Designing an antibody Fv against a Sulfobacillus cytotoxin

The target is a cytotoxin from Sulfobacillus thermosulfidooxidans.

Target sequence: MLIVNDKPIIRSKRFDRMYQRLPAVAQAAIDRAIHLHFCRRIPTRAAPLQTHAGLWELRAGPWRVTFKPMPDGIILRACGPHDRTLARP

Starting Fv, with its heavy chain (HC) and light chain (LC) each numbered sequentially: VH: EVQLVQSGAEVKKPGESLKISCKGSGYTFAYYDIGWVRQMPGKGLEWMGIIYPGNSDIRYSPSFQGQVTISADKSISTAYLQWSSLKASDTAMYYCARMYYPMYGFDFWGQGTLVTVSS VL: DIVMTQSPDSLAVSLGERATINCKSSQSLALGGGGVYRLAWYQQKPGQPPKLLIYWGSARASGVPDRFSGSGSGTDFTLTISSLQAEDVAVYYCQQYYGGRATFGQGTKVEIK

Folding the sequences together gives this model.
């Protein structure tokens, strides 16, 4: 049985712009990480960002996704290479 | 409760422009992708493209890139499919359909808009 | 671009018998571990819009009878109707979603034998 997240996943313009510029292998890894963490609720290496209260990082191999949990949803903020993504999460 | 209601059937001549609509209700329109799908008479389904109204991210099938324009107005919960110059080969049924990104499937469909292009 | 190929193009099945539809993709549709894929199945009855049956390769959409099941892995997928009923006469489509783009298979027509 597959578990679907109770809160909507909301894609920011910045997230989609960054996602579109990534090679297909990165897009696939990011999709997998989002699915496993939010839809399957499988323990993953999501962690709060120490430098930005309320922001989180999610690992997708060498790639990262940043997100912000809100009462009404989960906002995807950025994605891509580790250093570039976490420099401006 | 979720509904996608499309504009009515169209009878057009080659060379005319056309803009058809798809209005979503019963959900937060900006948070779901809207895809457009063509079905020519007696043929299968062809994905044309997709828009995420919340940020206006648009992606086209290579077969339809430059042939149609997809757009949305989230203030009235409506997506659009538009031709600048119709051809007889554009005669088809056109569906809009909603997708929630992590499902990777279209869970609600409009009723379809029949477009007939003939002399 | 990912090519989706269904087989057979049509099939006739007696009421109460098993119908099996195959779909093959030109690339893997795996969405990580756990048997989840970027693959959906649709039913389209004459004069109606398509209806989602299966998503993630094997998850049934809300309201879909449990006689419909999706299976498969990697590039090879199967939609099974365990006991065909009269209302199951339709065209069935598989669909992939990869890199923000979708592609449908050509469809499989299912008829009562």
């Amino acid at each position: 049985m597959l578990i679907v997240n109770d809160k909507p996943i909301i894609r920011s313009k910045r997230f989609d712009r960054m996602y579109q510029r990534l090679p297909a292998v990165a897009q696939a890894a990011i999709d997998r990480a989002i699915h496993l963490h939010f839809c399957r609720r499988i323990p993953t290496r999501a962690a709060p960002l120490q430098t930005h209260a309320g922001l989180w990082e999610l690992r997708a191999g060498p790639w990262r996704v940043t997100f912000k949990p809100m009462p009404d949803g989960i906002i995807l903020r950025a994605c891509g290479p580790h250093d570039r993504t976490l420099a401006r999460p | 409760e979720v509904q996608l209601v499309q504009s009515g059937a169209e009878v057009k001549k080659p060379g005319e422009s056309l803009k058809i609509s798809c209005k979503g209700s019963g959900y937060t329109f900006a948070y779901y992708d809207i895809g457009w799908v063509r079905q020519m008479p007696g043929k299968g389904l062809e994905w044309m493209g997709i828009i995420y109204p919340g940020n206006s991210d648009i992606r086209y099938s290579p077969s339809f890139q430059g042939q149609v324009t997809i757009s949305a107005d989230k203030s009235i919960s409506t997506a659009y499919l538009q031709w600048s110059s119709l051809k007889a080969s554009d005669t088809a049924m056109y569906y809009c359909a909603r997708m929630y990104y992590p499902m990777y499937g279209f869970d609600f469909w409009g009723q379809g808009t029949l477009v007939t292009v003939s002399s | 671009d990912i090519v989706m190929t269904q087989s057979p193009d049509s099939l006739a099945v007696s009421l109460g018998e098993r119908a099996t539809i195959n779909c093959k993709s030109s690339q893997s549709l795996a969405l990580g571990g756990g048997g989840v894929y970027r693959l959906a199945w649709y039913q389209q009855k004459p004069g109606q819009p398509p209806k989602l049956l299966i998503y993630w390769g094997s998850a049934r959409a809300s309201g879909v009878p449990d006689r419909f099941s999706g299976s498969g892995s990697g590039t090879d997928f199967t939609l099974t109707i365990s006991s065909l009923q009269a209302e199951d006469v339709a065209v069935y489509y598989c669909q992939q979603y990869y890199g923000g783009r979708a592609t449908f298979g050509q469809g499989t027509k299912v008829e009562i034998k």

All structures and binding effects described here are predicted by computation and have not been measured in a laboratory.

1. What does HC Y52S + LC G99E do to the starting design? Predicted affinity falls. HC Tyr52, in CDR-H2, lies against target Arg11 and hydrogen bonds to its backbone, while LC Gly99 only grazes target Gln27. The variant cannot be placed reliably, so its contacts are unknown. Serine is probably too short to stand in for tyrosine, though the glutamate may also matter. The starting design remains the parent sequence.

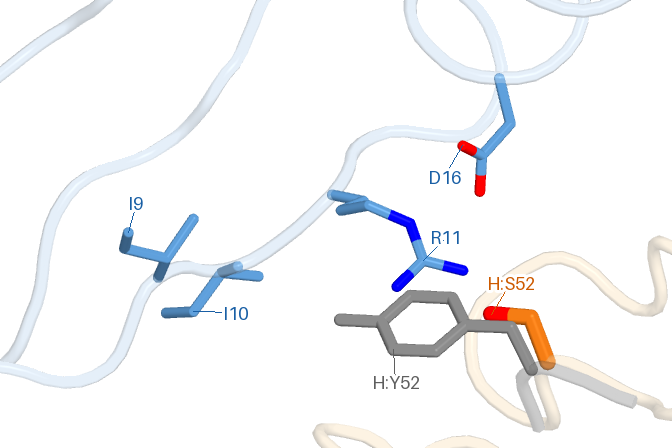
HC Y52S, laid onto the parent's pose near target Ile10 and Arg11, with the old side chain gray, the new one orange and target residues blue. Here and below, any dashes link polar atoms that lie close in one sampled model; the description keeps to bonds found in a majority of the models.

2. How does HC G54H + HC Y101F fare? It is predicted to bind far more tightly. HC Gly54 has no lasting contact, whereas histidine reaches target Ile10. In CDR-H3, HC Phe101 gives up the tyrosine's hydrogen bond to target Asp31, keeps its packing on target Arg11 and Ile34, and adds Ile9. Both replacements plausibly help cover nonpolar surface, but their shares cannot be separated. Both enter the parent sequence.

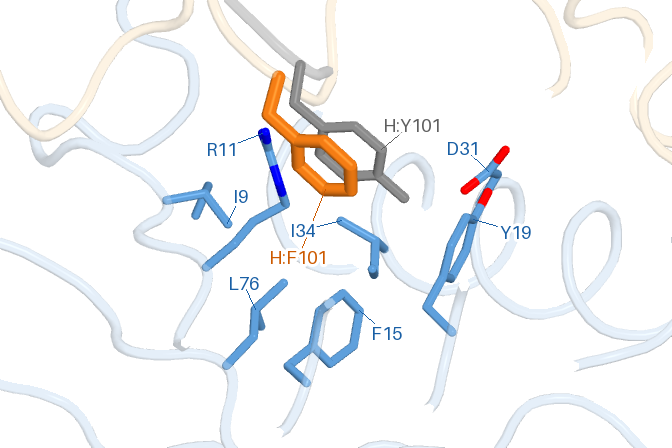
HC Y101F among target Ile9, Arg11, Asp31 and Ile34.

3. What happens with HC Y32D + LC Y55L? Predicted affinity falls steeply. In the parent sequence, HC Tyr32 of CDR-H1 rests on target Pro8, and the framework residue LC Tyr55 rests on target Leu2. No dependable pose emerges for the variant. Two rings leave nonpolar neighbours, one of them replaced by a charge, and either loss could be responsible. Neither replacement is kept.

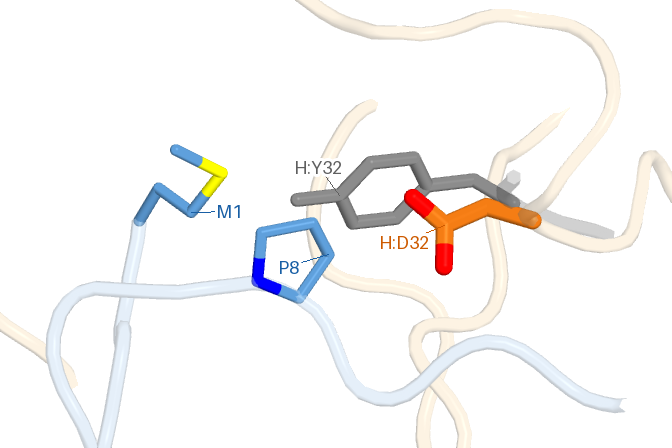
HC Y32D, laid onto the parent's pose near target Met1 and Pro8.

4. What is the effect of HC Y31D + HC R59A + LC S62G? The variant is predicted to bind much worse. HC Tyr31 covers target Pro8 and Ile10 and hydrogen bonds to target Asp72, while HC Arg59 and LC Ser62 only brush the target. The new pose is uncertain. HC Asp31 is the likeliest cause, since it removes the ring and could repel target Asp72. The parent sequence stands.

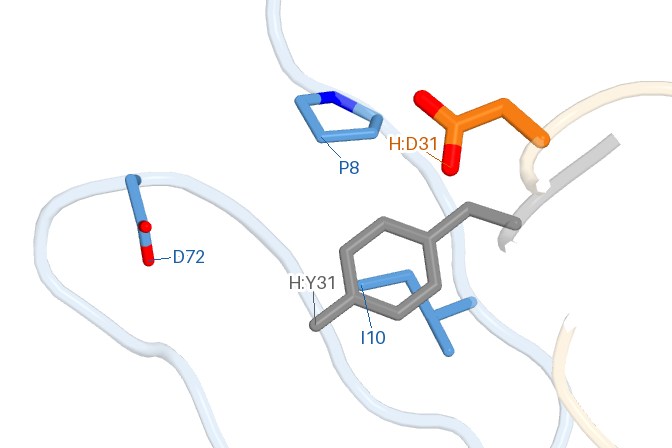
HC Y31D beside target Pro8, Ile10 and Asp72.

5. And HC Y52K + LC S62G? Predicted binding is far weaker, and the pair is dropped. LC Ser62 scarcely meets target Leu2, so HC Tyr52 has more to lose. Lysine offers length but no flat ring, and it would bring a positive charge toward target Arg11. With no trustworthy pose for the variant, this remains an inference.

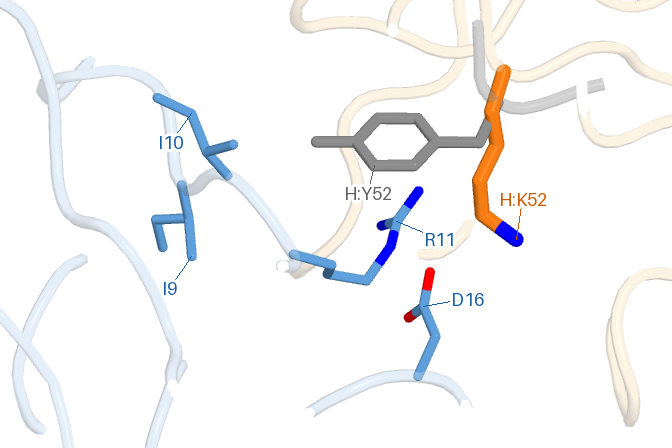
HC Y52K near target Ile9, Ile10, Arg11 and Asp16.

6. What follows from HC Y52R + LC Y55L? Predicted affinity drops sharply, and the pose is unresolved. Arginine has a flat end, but like lysine it would set a positive charge beside target Arg11, where HC Tyr52 is neutral. The ring of LC Tyr55 on target Leu2 goes too, so the cause may lie in either chain. The parent sequence is unchanged.

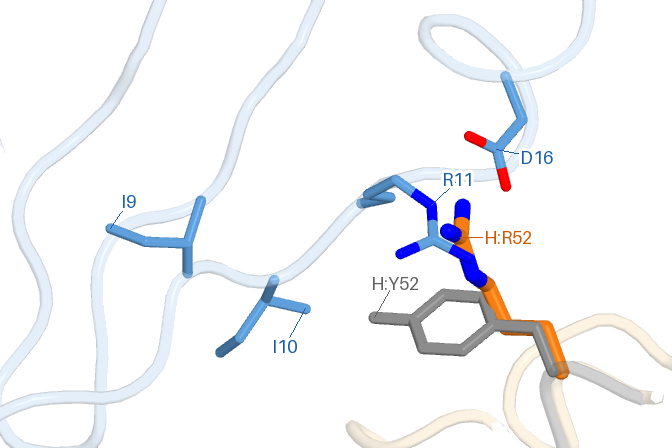
HC Y52R, laid onto the parent's pose near target Ile10, Arg11 and Asp16.

7. What does HC Y104W do alone? The design is predicted to bind better. HC Tyr104, in CDR-H3, touches and hydrogen bonds to target Asp31. Tryptophan keeps a hydrogen bond there and also packs on target Tyr19. Nearby, HC Phe101 gains target Phe15 and Tyr19, and LC Arg38 bonds to target Tyr19, though LC Leu31 leaves target Asp31. The larger ring seems to complete an aromatic cluster, and it joins the parent sequence.

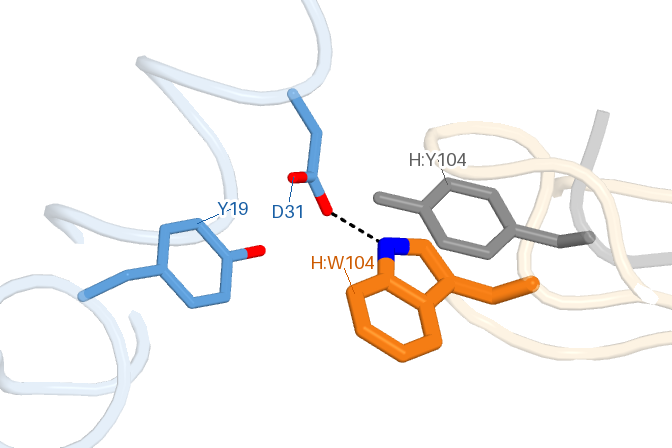
HC Y104W with target Tyr19 and Asp31.

8. How does HC Y100L + HC W104I compare? It is predicted to bind more weakly. HC Tyr100 packs on target Cys39, but leucine only skims target Leu2. HC Ile104 has neither an aromatic face for target Tyr19 nor a donor for target Asp31, and it makes no stable contact. The binder shifts, and LC Arg38 loses target Tyr19 and Gln27. Removing the tryptophan probably matters most, and the parent sequence retains both aromatic residues.

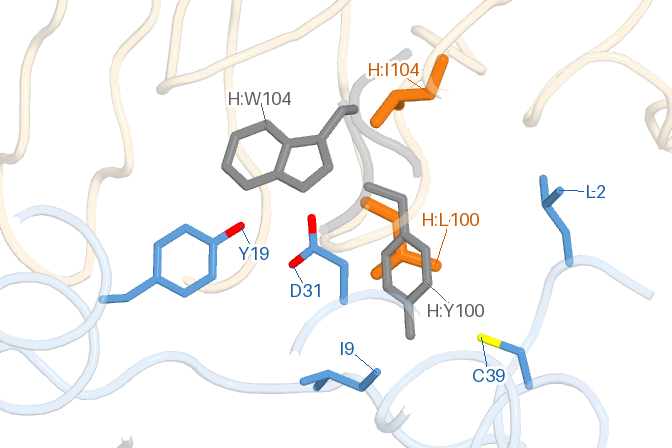
HC Y100L + HC W104I near target Leu2, Tyr19, Asp31 and Cys39.

9. What comes of HC N55Y + LC A59E? Predicted affinity rises. In CDR-H2, HC Tyr55 lacks the asparagine's bond to the backbone of target Arg11, but it keeps the contact with target Lys13 and now packs on target Asp16 as well as bonding to it. In CDR-L2, LC Glu59 forms a salt bridge with target Arg40, where alanine had no regular partner. Either gain could explain the result, and both replacements are carried forward.

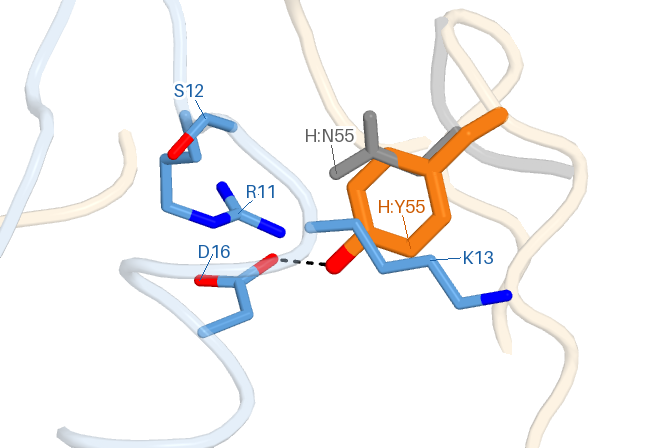
HC N55Y beside target Arg11, Ser12, Lys13 and Asp16.

10. What happens when HC F101T is the only replacement? The variant is predicted to bind worse. HC Phe101 fills the space among target Arg11, Phe15, Tyr19 and Ile34. Threonine holds on to Arg11 alone, albeit with a new hydrogen bond. This isolated change suggests that a small polar side chain cannot make up for the lost nonpolar packing. Phenylalanine stays in the parent sequence.

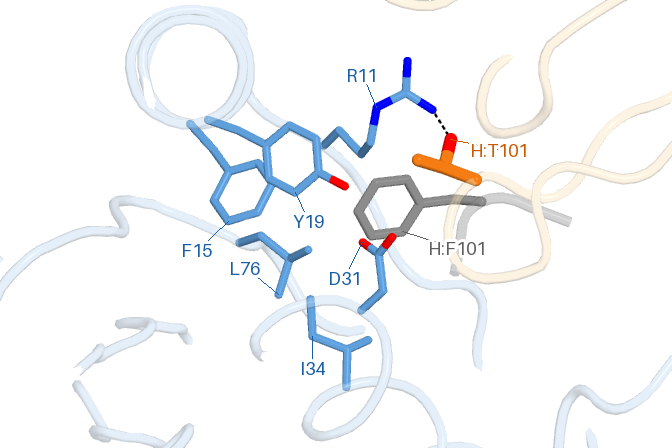
HC F101T among target Arg11, Phe15, Tyr19 and Ile34.

11. What about HC F108W? Predicted affinity is essentially unchanged. Neither ring at this CDR-H3 position keeps up a contact with the target, so the extra bulk apparently has nothing to engage. A contact between LC Ala30 and target Ala24 disappears at little evident cost. The replacement is not adopted.

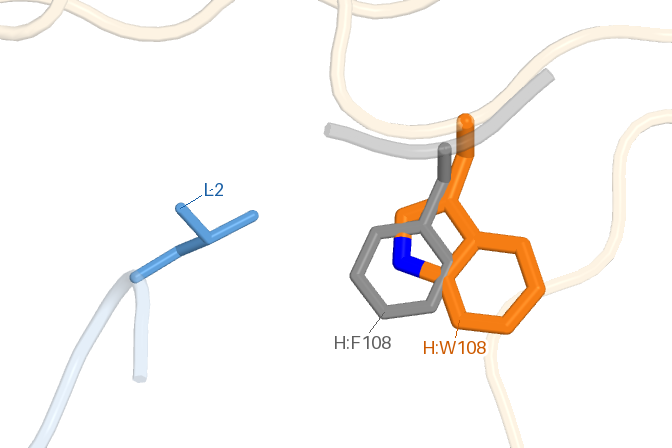
HC F108W with target Leu2.

12. Where does HC D57E + HC F101L + LC S62A lead? Predicted affinity falls a long way. HC Glu57 avoids the aspartate's close approach to the like-charged target Asp16, while LC Ala62 has less contact with target Met1 than serine does. HC Leu101 keeps target Arg11 but loses Phe15, Tyr19 and Ile34, and HC Pro102 comes off target Asp31 and His35. Although the trial does not isolate it, leucine seems a poor substitute for the ring. All three replacements are discarded.

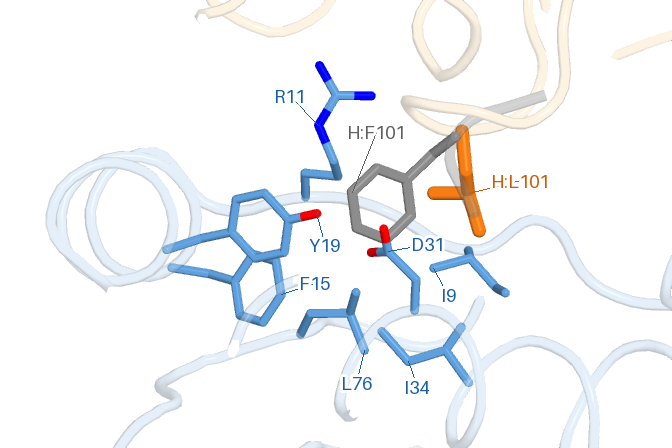
HC F101L among target Arg11, Phe15, Tyr19 and Ile34.

13. What results from HC D33Q + HC Y100K + LC G57A? This variant is predicted to bind more tightly. HC Gln33 trades a salt bridge with target Arg11 for a hydrogen bond, HC Lys100 gives up the tyrosine's contact with target Cys39, and LC Ala57, like glycine, has no settled contact. These changes do not explain the gain. The benefit may be indirect, since HC Phe101 now reaches target Ile9 and Leu76, and HC Asp57 no longer crowds target Asp16. All three pass into the parent sequence.

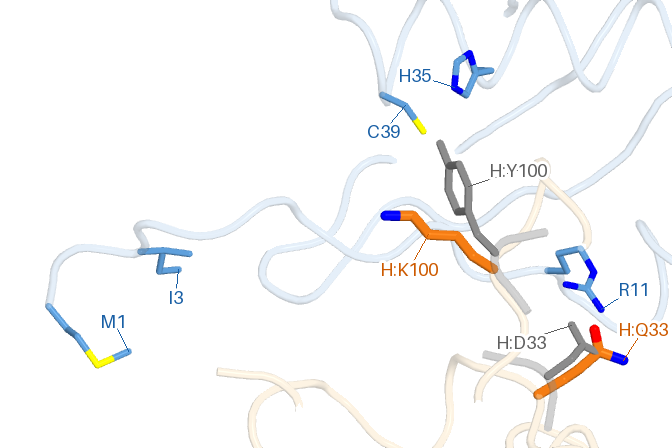
HC Y100K + HC D33Q near target Arg11, His35 and Cys39.

14. How does HC F101M + LC G34H turn out? Predicted binding weakens. HC Met101 touches target Ile9 and Arg11 but misses Phe15, Ile34 and Leu76. In CDR-L1, LC His34 adds packing on target Val25 and a backbone hydrogen bond with target Arg32, which glycine only grazed. The pose moves, breaking the bonds from HC Tyr31 to target Asp72 and from HC Gln33 to target Arg11. A flexible chain may fill the pocket less well than a ring, though the histidine could also drive the shift. The parent sequence stays.

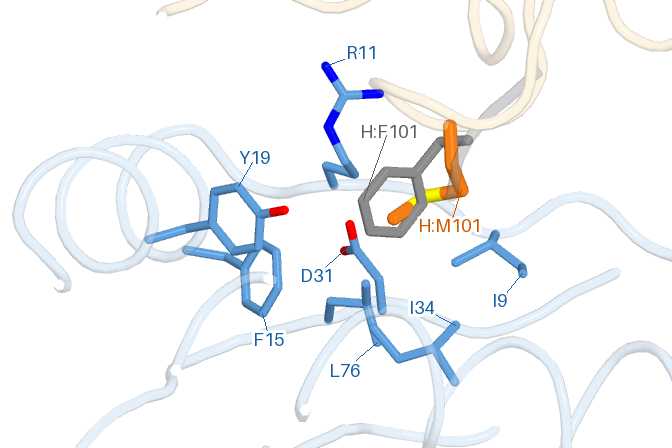
HC F101M among target Ile9, Arg11, Phe15, Ile34 and Leu76.

15. What does HC Y52S + HC F101D bring? It brings a large fall in predicted affinity, and no reliable pose. The parent's HC Tyr52 and HC Phe101 both pack on target Arg11, and this pair removes both rings. Aspartate might pair with that arginine, but it would also put a charge among target Ile9, Phe15, Ile34 and Leu76, which is probably costly. Neither replacement is retained.

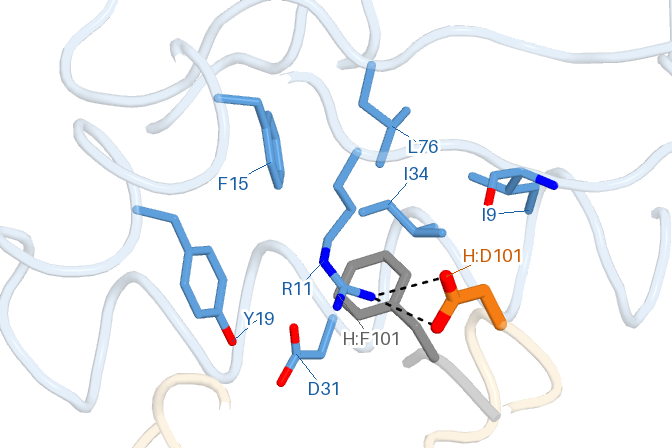
HC F101D among target Ile9, Arg11, Phe15, Ile34 and Leu76.

16. How does HC Y31W + HC Y55S perform? It is predicted to bind worse. HC Trp31 still covers target Pro8 and Ile10, but it merely touches target Asp72, where tyrosine makes a hydrogen bond. HC Ser55 keeps target Lys13 and loses Ser12 and Asp16. Each tyrosine appears useful for combining a ring with a well-placed hydroxyl, although their contributions cannot be told apart. The parent sequence keeps both.

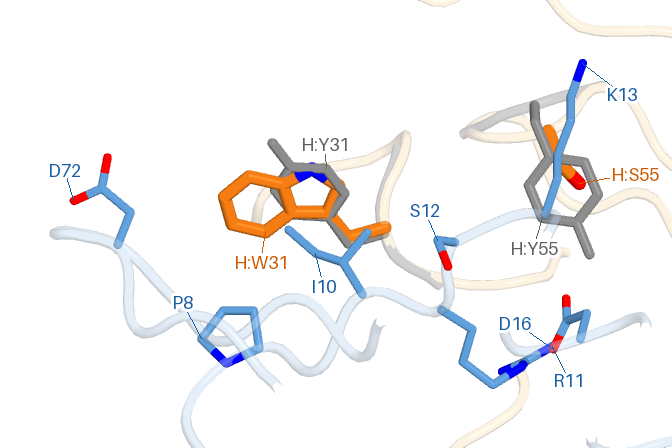
HC Y31W + HC Y55S with target Pro8, Ile10, Lys13, Asp16 and Asp72.

17. What is the outcome of HC Y52R + HC F101V? The variant is predicted to bind much more weakly, and its position on the target is uncertain. Arginine would again face target Arg11 in place of HC Tyr52. Valine is nonpolar but probably too short to span target Ile9, Phe15, Ile34 and Leu76 as HC Phe101 does. The pair is left out.

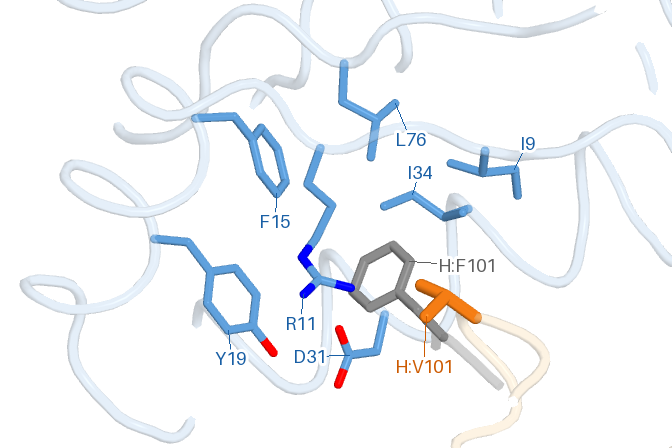
HC F101V among target Ile9, Arg11, Phe15, Ile34 and Leu76.

The best design overall comes from trial 13 and is predicted to bind far better than the start, with a confidently modelled interface. It carries HC D33Q + G54H + N55Y + Y100K + Y101F + Y104W and LC G57A + A59E.

Final sequence: VH: EVQLVQSGAEVKKPGESLKISCKGSGYTFAYYQIGWVRQMPGKGLEWMGIIYPHYSDIRYSPSFQGQVTISADKSISTAYLQWSSLKASDTAMYYCARMKFPMWGFDFWGQGTLVTVSS VL: DIVMTQSPDSLAVSLGERATINCKSSQSLALGGGGVYRLAWYQQKPGQPPKLLIYWASERASGVPDRFSGSGSGTDFTLTISSLQAEDVAVYYCQQYYGGRATFGQGTKVEIK

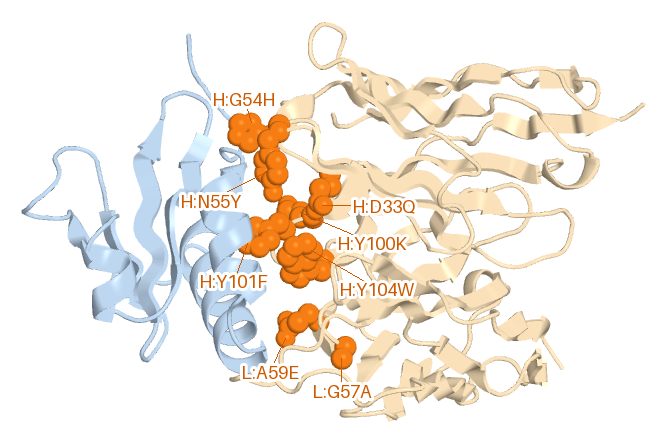
The whole final complex, with the target pale blue, the binder pale orange and side chains that differ from the start as orange spheres.

For this target, the predictions favor an aromatic core. Phenylalanine at HC 101 reaches target Ile9, Arg11, Phe15, Ile34 and Leu76, and tryptophan at HC 104 packs on target Tyr19 while bonding to target Asp31. These positions have the firmest support, because each was changed alone.

Around that core, the predictions favor rings along target Pro8 to Asp16: tyrosines at HC 31, 32, 52 and 55, and histidine at HC 54. The evidence here comes from combined replacements. Polar partners complete the modelled interface, with HC Gln33 bonding to target Arg11, LC Arg38 to target Tyr19, Gln27 and Asp31, LC Tyr55 to target His35 and Arg40, and LC Glu59 to target Arg40. HC 100 need not be aromatic, and extra bulk at HC 108 offers no predicted gain.

The predictions argue against non-aromatic side chains at HC 101 and 104, small or positively charged ones at HC 52, and aspartate at HC 31 or 32. They also argue against giving up a well-packed ring merely to gain a hydrogen bond.